# Mutating a minibinder against a RimI-like enzyme

The target is the ribosomal protein S18 acetylase RimI-like enzyme from Alphaproteobacteria.

Target sequence: MLDLKIVEAGPHHADLVAIKAYELLDELYQGKPPVTDEEVRQTCHQLFEEDPTFTALLGYGPGNKLVAMVTVTEIMALFAKGRFGLIMEFFVDPACRSQGVGECMIEEARALAKRRGWSCLELNSPGGESGKRATNFYVRQGFQEIGPMMRLNL

Starting binder: ETPKKRRTRVERVYVILDPFLNDPKPRYAKRARELIEENGSLLPADDIARYAARLRELAKTNPDAAAVARKLEAQ

Backbone model:
């Protein structure tokens, strides 16, 4: 397994988190993301400054290279009888694929959930060319498909 | 401005410079120049010197690193 250093991000990481989040959005929307780089940066700073429900975990590999990130939002919900965590961004450097990095980050998210008393972790598995691989990975980590995500643009 | 907030502004620069030095993407370079412009007067001279030396070494193969180094050295 690749040797990882896990860091819970603070306000000084906001620019780095925003860059990685925008890169994921840019990729997901095939170069046409619905928000700009600067809008993501502004929202990210706001999350670190004002929103106690937001947590970002960073995985650093050899040479202090950022090779993983997971962002999670705590949500109070009736079905959860309290709070659960929604994973919003999950990044693993493609060069580190199949080296246990993704598994380590999910393990860290589980530890976070335990510390916070969340009843579960949820995520939306991505579609497109990598969706099947990602879904298979999440199932191996113990996630179960619970239904499609639906969006109405306003 | 509190000492904690001032330290955070300094650390924002380092958090971007370190990944740029290890994975030199144009977006890191652009953000680094912006953060140096905004916060560079707060950086300790020793840190400026150490980062500039590392950036100049990278600049032998990466023109973005030269631009970041120039911005940093102007502080």
């Amino acid at each position: 397994m690749l040797d990882l250093k896990i860091v819970e991000a603070g306000p000084h990481h906001a620019d780095l988190v925003a860059i990685k989040a925008y890169e994921l959005l840019d990729e997901l929307y095939q170069g046409k993301p619905p928000v700009t780089d600067e809008e993501v940066r502004q929202t990210c700073h706001q999350l670190f400054e004002e929103d106690p429900t937001f947590t970002a975990l960073l995985g650093y590999g050899p040479g202090n290279k950022l090779v993983a990130m997971v962002t999670v939002t705590e949500i109070m919900a009736l079905f959860a009888k309290g709070r659960f965590g929604l994973i919003m961004e999950f990044f693993v450097d493609p060069a580190c694929r199949s080296q246990g990095v993704g598994e380590c980050m999910i393990e860290e998210a589980r530890a976070l959930a335990k510390r916070r008393g969340w009843s579960c972790l949820e995520l939306n598995s991505p579609g497109g060319e990598s969706g099947k691989r990602a879904t298979n990975f999440y199932v191996r980590q113990g996630f179960q498909e619970i239904g499609p995500m639906m969006r109405l643009n306003l | 401005e509190t000492p904690k907030k001032r330290r955070t502004r300094v650390e924002r620069v380092y958090v971007i410079l370190d990944p740029f030095l290890n994975d030199p993407k144009p977006r890191y370079a652009k953000r680094a120049r912006e953060l140096i412009e905004e916060n560079g007067s707060l950086l300790p001279a020793d840190d400026i010197a150490r980062y500039a030396a590392r950036l100049r070494e990278l600049a032998k193969t990466n023109p973005d690193a030269a631009a970041v180094a120039r911005k940093l050295e102007a502080q």

All structures and binding effects here are model predictions, so experiments could tell a different story.

## R27V

Binder R27, on helix 2, lies against the target's I19 and Y22. Replacing it with valine is expected to enhance affinity, and this mutant becomes the template.

V27 keeps only the I19 contact, and binder K25 loses its salt bridge to target E23. A compact hydrophobic group probably suits I19 better than a long, charged one.

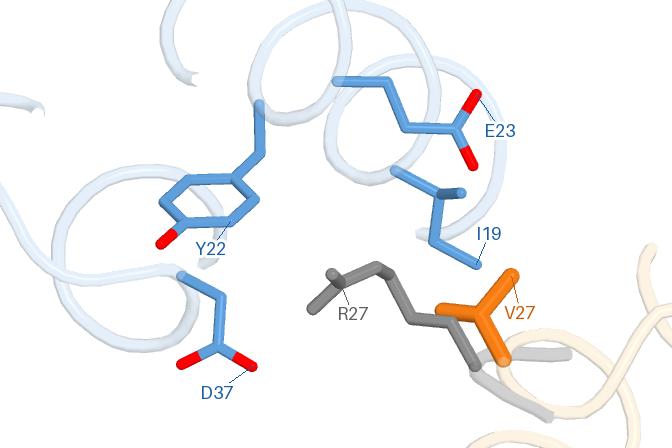
R27V beside target I19, Y22, E23 and D37, with the old side chain gray, the new one orange and the target's residues blue. Each close-up shows one of several predicted models, with close polar atoms joined by dashes; the description keeps to bonds found in a majority of the models.

## R50K

R50, on the binder's third helix, has no lasting contact with the target. The lysine mutant scores level with the template, which stays. K50 is equally uninvolved, and the salt bridge from binder R31 to target D15 disappears at no apparent cost.

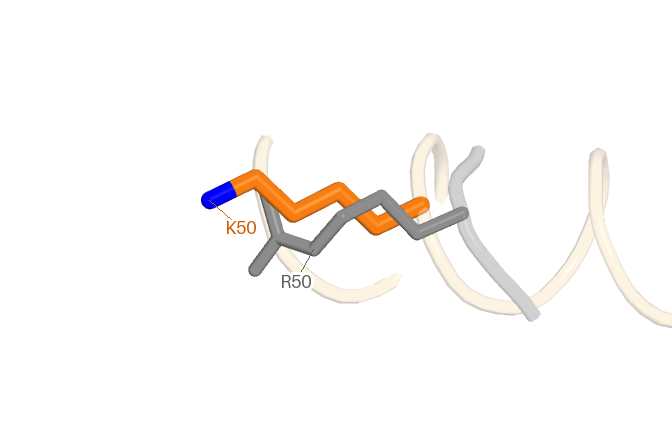
R50K, with no target residue near enough to draw.

## R12E

From helix 1, binder R12 rests against target H12 and H45, hydrogen-bonds to H45 and forms a salt bridge with D15, although target R41 is also close. With glutamate here, the modelled interaction gets much weaker.

E12 holds on to H12 alone, and binder L35 slips off target D15. The likely causes are the lost H45 bond and a negative charge now facing D15.

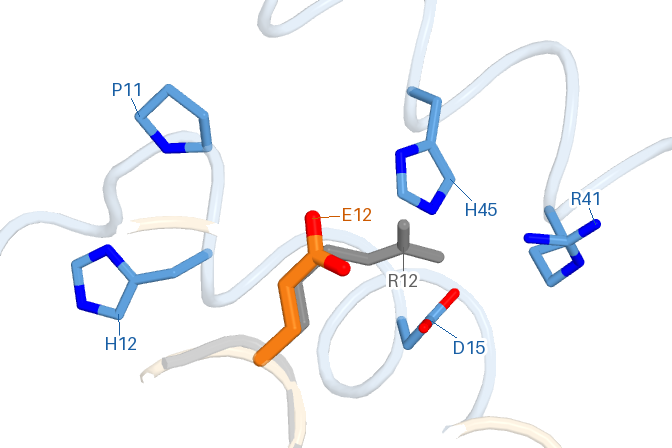
R12E among target P11, H12, D15, R41 and H45.

## I16V/Y28F

Binder I16 on helix 1 contacts target D15 and L16, while Y28 on helix 2 covers target L16 and I19. The double mutant scores below the template.

F28 keeps the same partners, but the shorter V16 only grazes its own. Looser packing is a plausible cause, though the missing tyrosine hydroxyl could also matter.

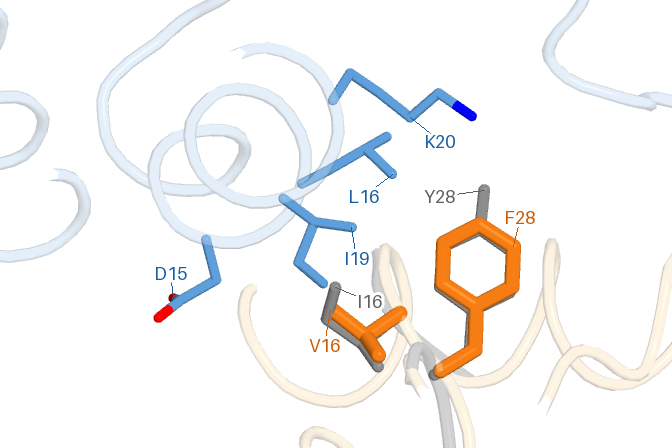
I16V/Y28F with target D15, L16, I19 and K20.

## V27F

The template's V27 touches just I19 on the target. Phenylalanine here is expected to reduce affinity.

The ring reaches target I19, Y22 and D37. New salt bridges join binder K30 to target D37 and binder E34 and E38 to target R41, while R31 loses its bridge to target D15. These added contacts don't explain the drop, but since arginine also trails valine, the position may prefer less bulk.

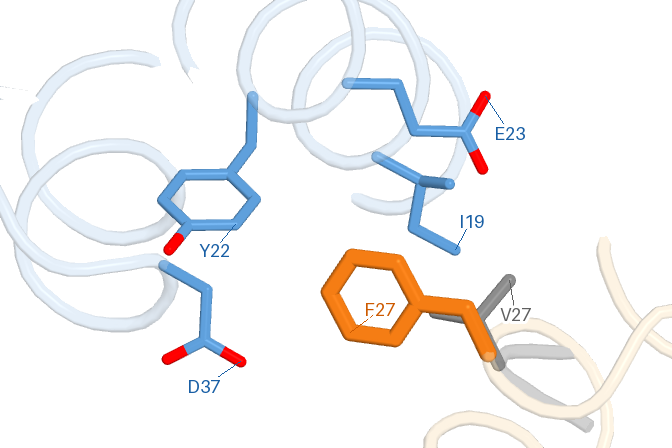
V27F next to target I19, Y22, E23 and D37.

## R31D

Binder R31, on helix 2, pairs with target D15 and leans on I19 and the similarly charged R41. Switching to aspartate is expected to hurt binding.

D31 still touches I19 and forms a salt bridge with R41, but now puts a negative charge near D15. As with R12E, an acid beside D15 seems unwelcome, and the shorter side chain may also pack less well.

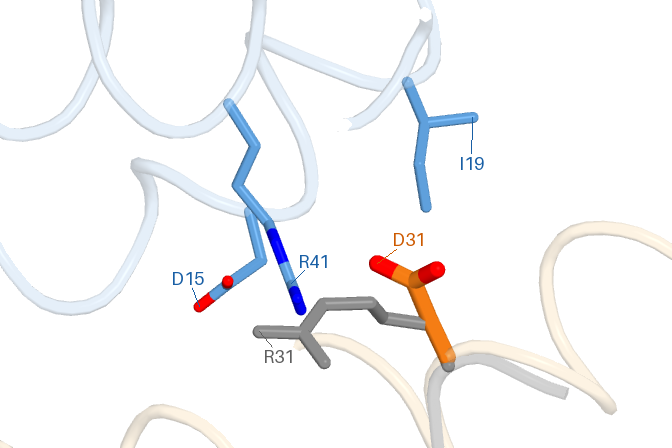
R31D with target D15, I19 and R41.

## I16D/V27A

Binder I16 sits on target D15 and L16, and V27 on target I19. This mutant scores far below the template.

It has no reliable bound arrangement, so its contacts can't be read. Aspartate would bring charge to a leucine and another acid, and alanine would cover less of I19, but the two effects can't be separated.

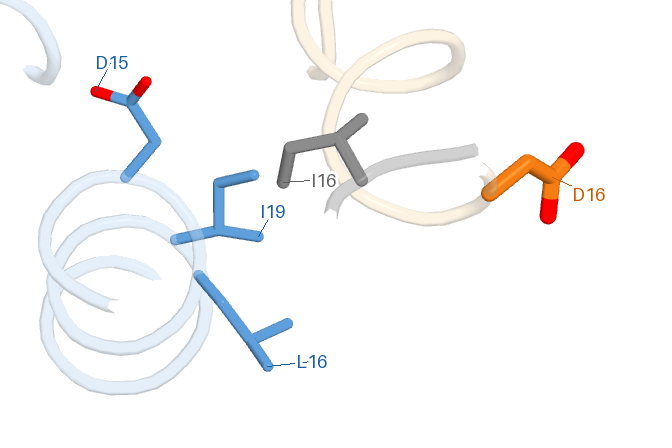
I16D near target D15, L16 and I19.

## N22S

At the end of helix 1, binder N22 hydrogen-bonds to the backbone of target G63 and N64. With serine, the modelled interaction gets stronger, and the mutation is carried forward.

S22 bonds to the backbone of G63 and K65 and nestles against both. Its shorter side chain probably allows a closer approach while still supplying a hydrogen-bonding group.

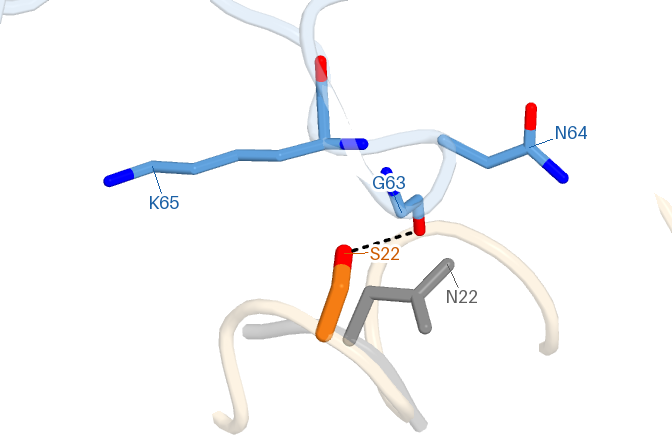
N22S alongside target G63, N64 and K65.

## I16M/P19A

Binder I16 contacts target D15 and L16, and P19, one helical turn along, just brushes target L16 and N64. Together these mutations are expected to enhance affinity, giving a new template.

M16 keeps D15 and L16 and extends to I19. A19 only skims L16, and binder S22 gains a hydrogen bond to the target's N64 backbone. Methionine may fill the hydrophobic patch better, and removing proline may relax the helix. Either or both could be responsible.

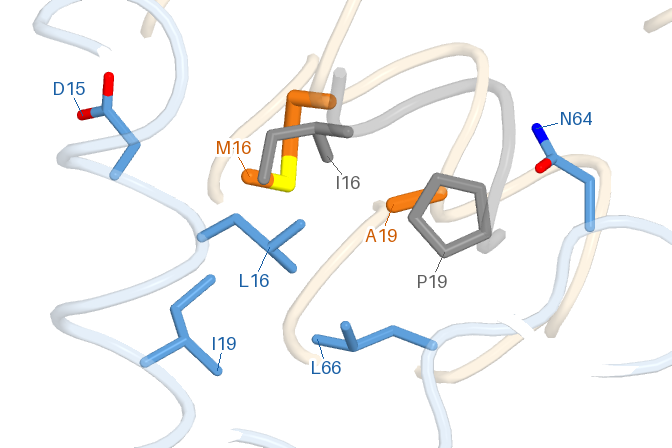
I16M/P19A with target D15, L16, I19, N64 and L66.

## K5R/K25R

Binder K5, early in helix 1, has no stable target partner, and K25, in the loop that follows the helix, is near the target's positive K20. The double mutant leaves predicted affinity about where it was and is not kept.

R5 forms a salt bridge with target E49, and R25 with E23 while remaining near K20. Such peripheral ion pairs may gain little over contact with water.

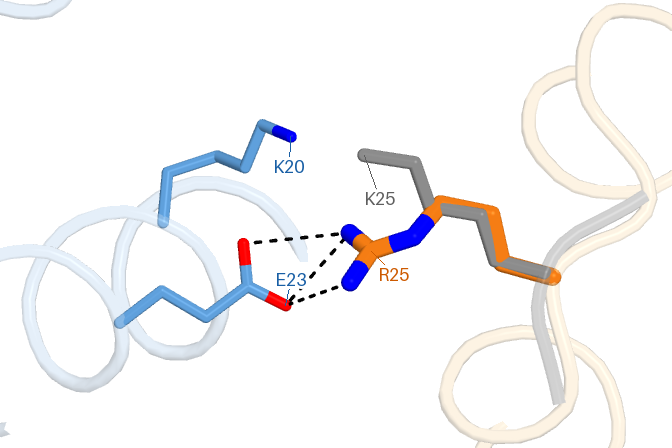
K25R near target K20 and E23.

## E34A

Binder E34, on helix 2, has no regular partner on the target. Alanine scores about the same, so the template stands. A34 makes no steady contact either, and the bridge between binder R31 and target D15 again proves dispensable.

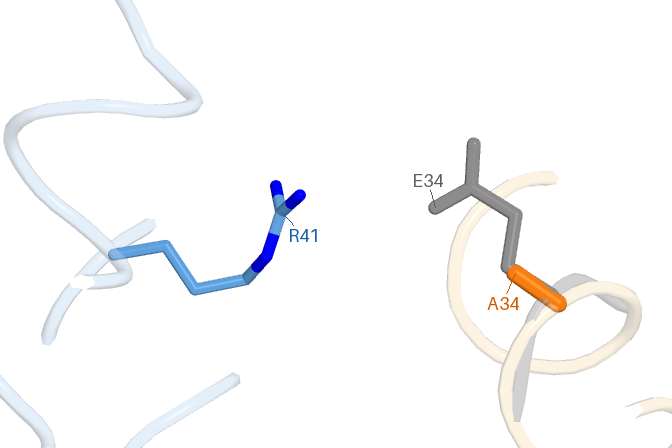
E34A with target R41.

## D23F/L35F

In the binder's loop, D23 lies against target K65 and near the negative D93. L35, on helix 2, contacts target D15. With phenylalanine at both positions, the modelled interaction gets far weaker.

The binder no longer docks convincingly. Either ring might be too large for its site, and this mutant alone can't say which.

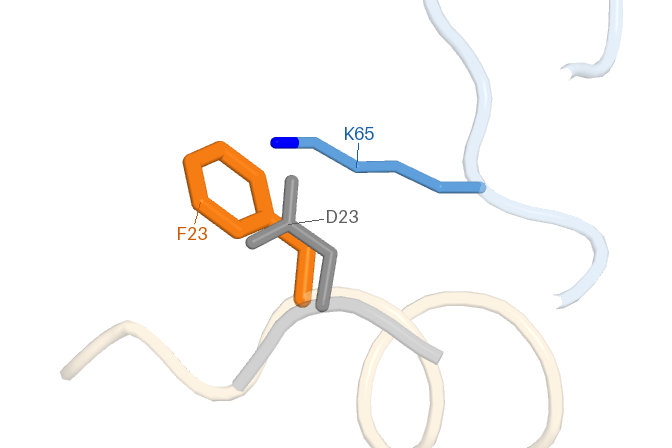
D23F beside target K65, with the mutant laid onto the earlier design's pose.

## E11F

Binder E11, on helix 1, rests on target H12. Phenylalanine makes no real difference to predicted binding and is not adopted. F11 touches the same histidine, suggesting that this contact needs no negative charge and gains little from a ring.

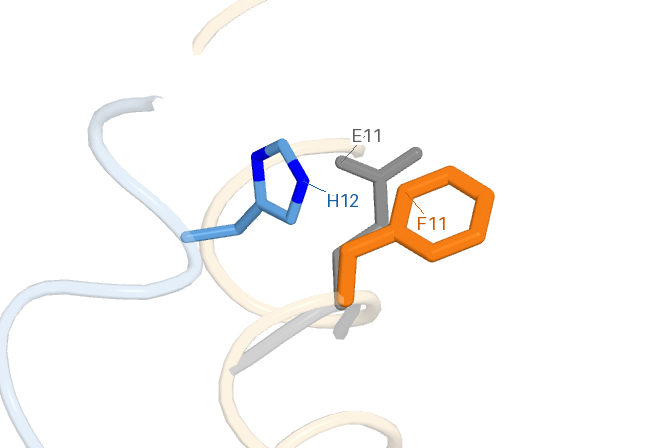
E11F against target H12.

## E34K

The template's E34 is still without a steady target contact. Reversing its charge is expected to be neutral, and the template is unchanged.

K34 finds no target partner, while binder R31 trades target D15 for the binder's own E38. With three quite different side chains scoring alike, position 34 looks unimportant to the interface.

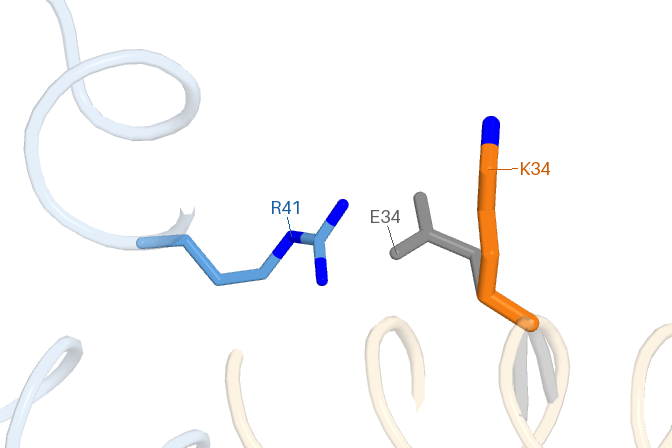
E34K with target R41.

## R12Y/D23Q

Binder R12 engages target H12, H45 and D15, while D23 touches target K65 near D93. This pair is expected to reduce affinity sharply.

Y12 contacts P11, H12 and H45 and bonds to the P11 backbone, but loses the D15 salt bridge and H45 hydrogen bond. Q23 stays on K65. Binder T8 also leaves target P11 and H12, and S22 loses its bond to target G63. Given R12E, losing arginine is the likelier cause, although D23Q may contribute.

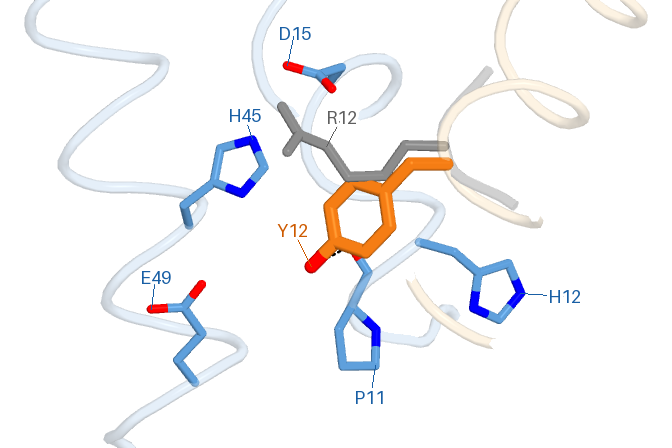
R12Y among target P11, H12, D15, H45 and E49.

## L35F

Binder L35, which sits against target D15, now changes by itself. The mutant scores far below the template.

F35 still touches D15, but binder R31 no longer packs there, R12 loses its hydrogen bond to target H45, and S22 loses its bond to target G63. The ring probably nudges the binder out of place. This mutation could account for the D23F/L35F result, leaving the effect of D23F unknown.

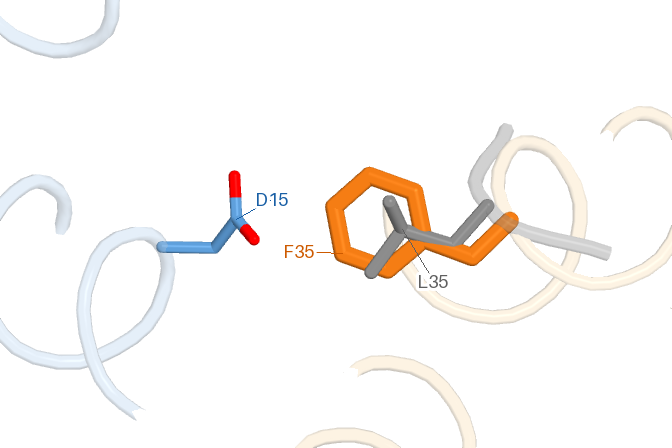
L35F against target D15.

## E11D

Binder E11 contacts target H12. Shortening it to aspartate leaves the modelled interaction essentially unchanged, so the template stays. D11 keeps the contact, which, as with phenylalanine, suggests a tolerant position.

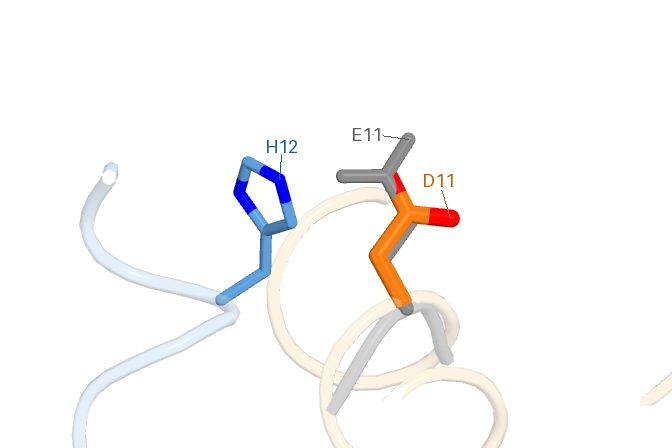
E11D next to target H12.

## The resulting design

The best design is I16M/P19A/N22S/R27V. It scores far above the starting binder, and its interface is predicted with confidence.

Final binder: ETPKKRRTRVERVYVMLDAFLSDPKPVYAKRARELIEENGSLLPADDIARYAARLRELAKTNPDAAAVARKLEAQ

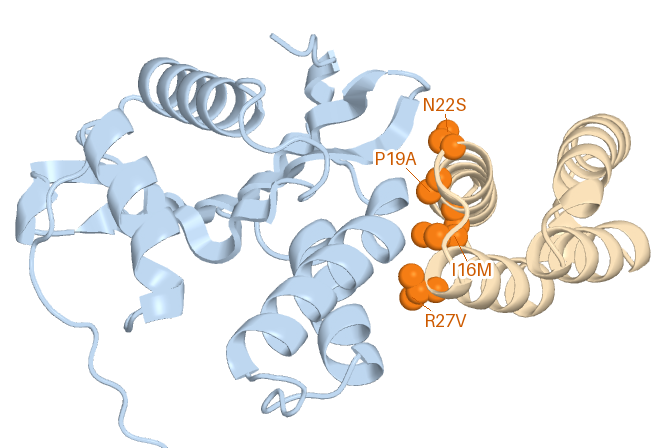
The final complex, with the target pale blue, the binder pale orange and side chains that differ from the start as orange spheres.

## What this target wants from a binder

The predictions favor hydrophobic cover over target L16 and I19, supplied by binder V15, M16, V27 and Y28. Valine beats larger residues at 27, and methionine does well at 16, at least together with A19. Mutants with valine or aspartate at 16 score lower, though each carries a second mutation.

Around target D15, the models prefer arginine at binder positions 12 and 31 and leucine at 35. R12, which also bonds to target H45, looks especially important, whereas R31's salt bridge can come and go. At the other end of the site, a small hydrogen-bonding residue at 22 suits the backbone around target G63.

Binder T8 and E11 lie over target H12, and position 11 accepts an acid or a ring. Positions 5, 25, 34 and 50 also tolerate the changes tried. The predictions argue against acids facing target D15, phenylalanine at binder 27 or 35, and assuming that extra salt bridges mean tighter binding.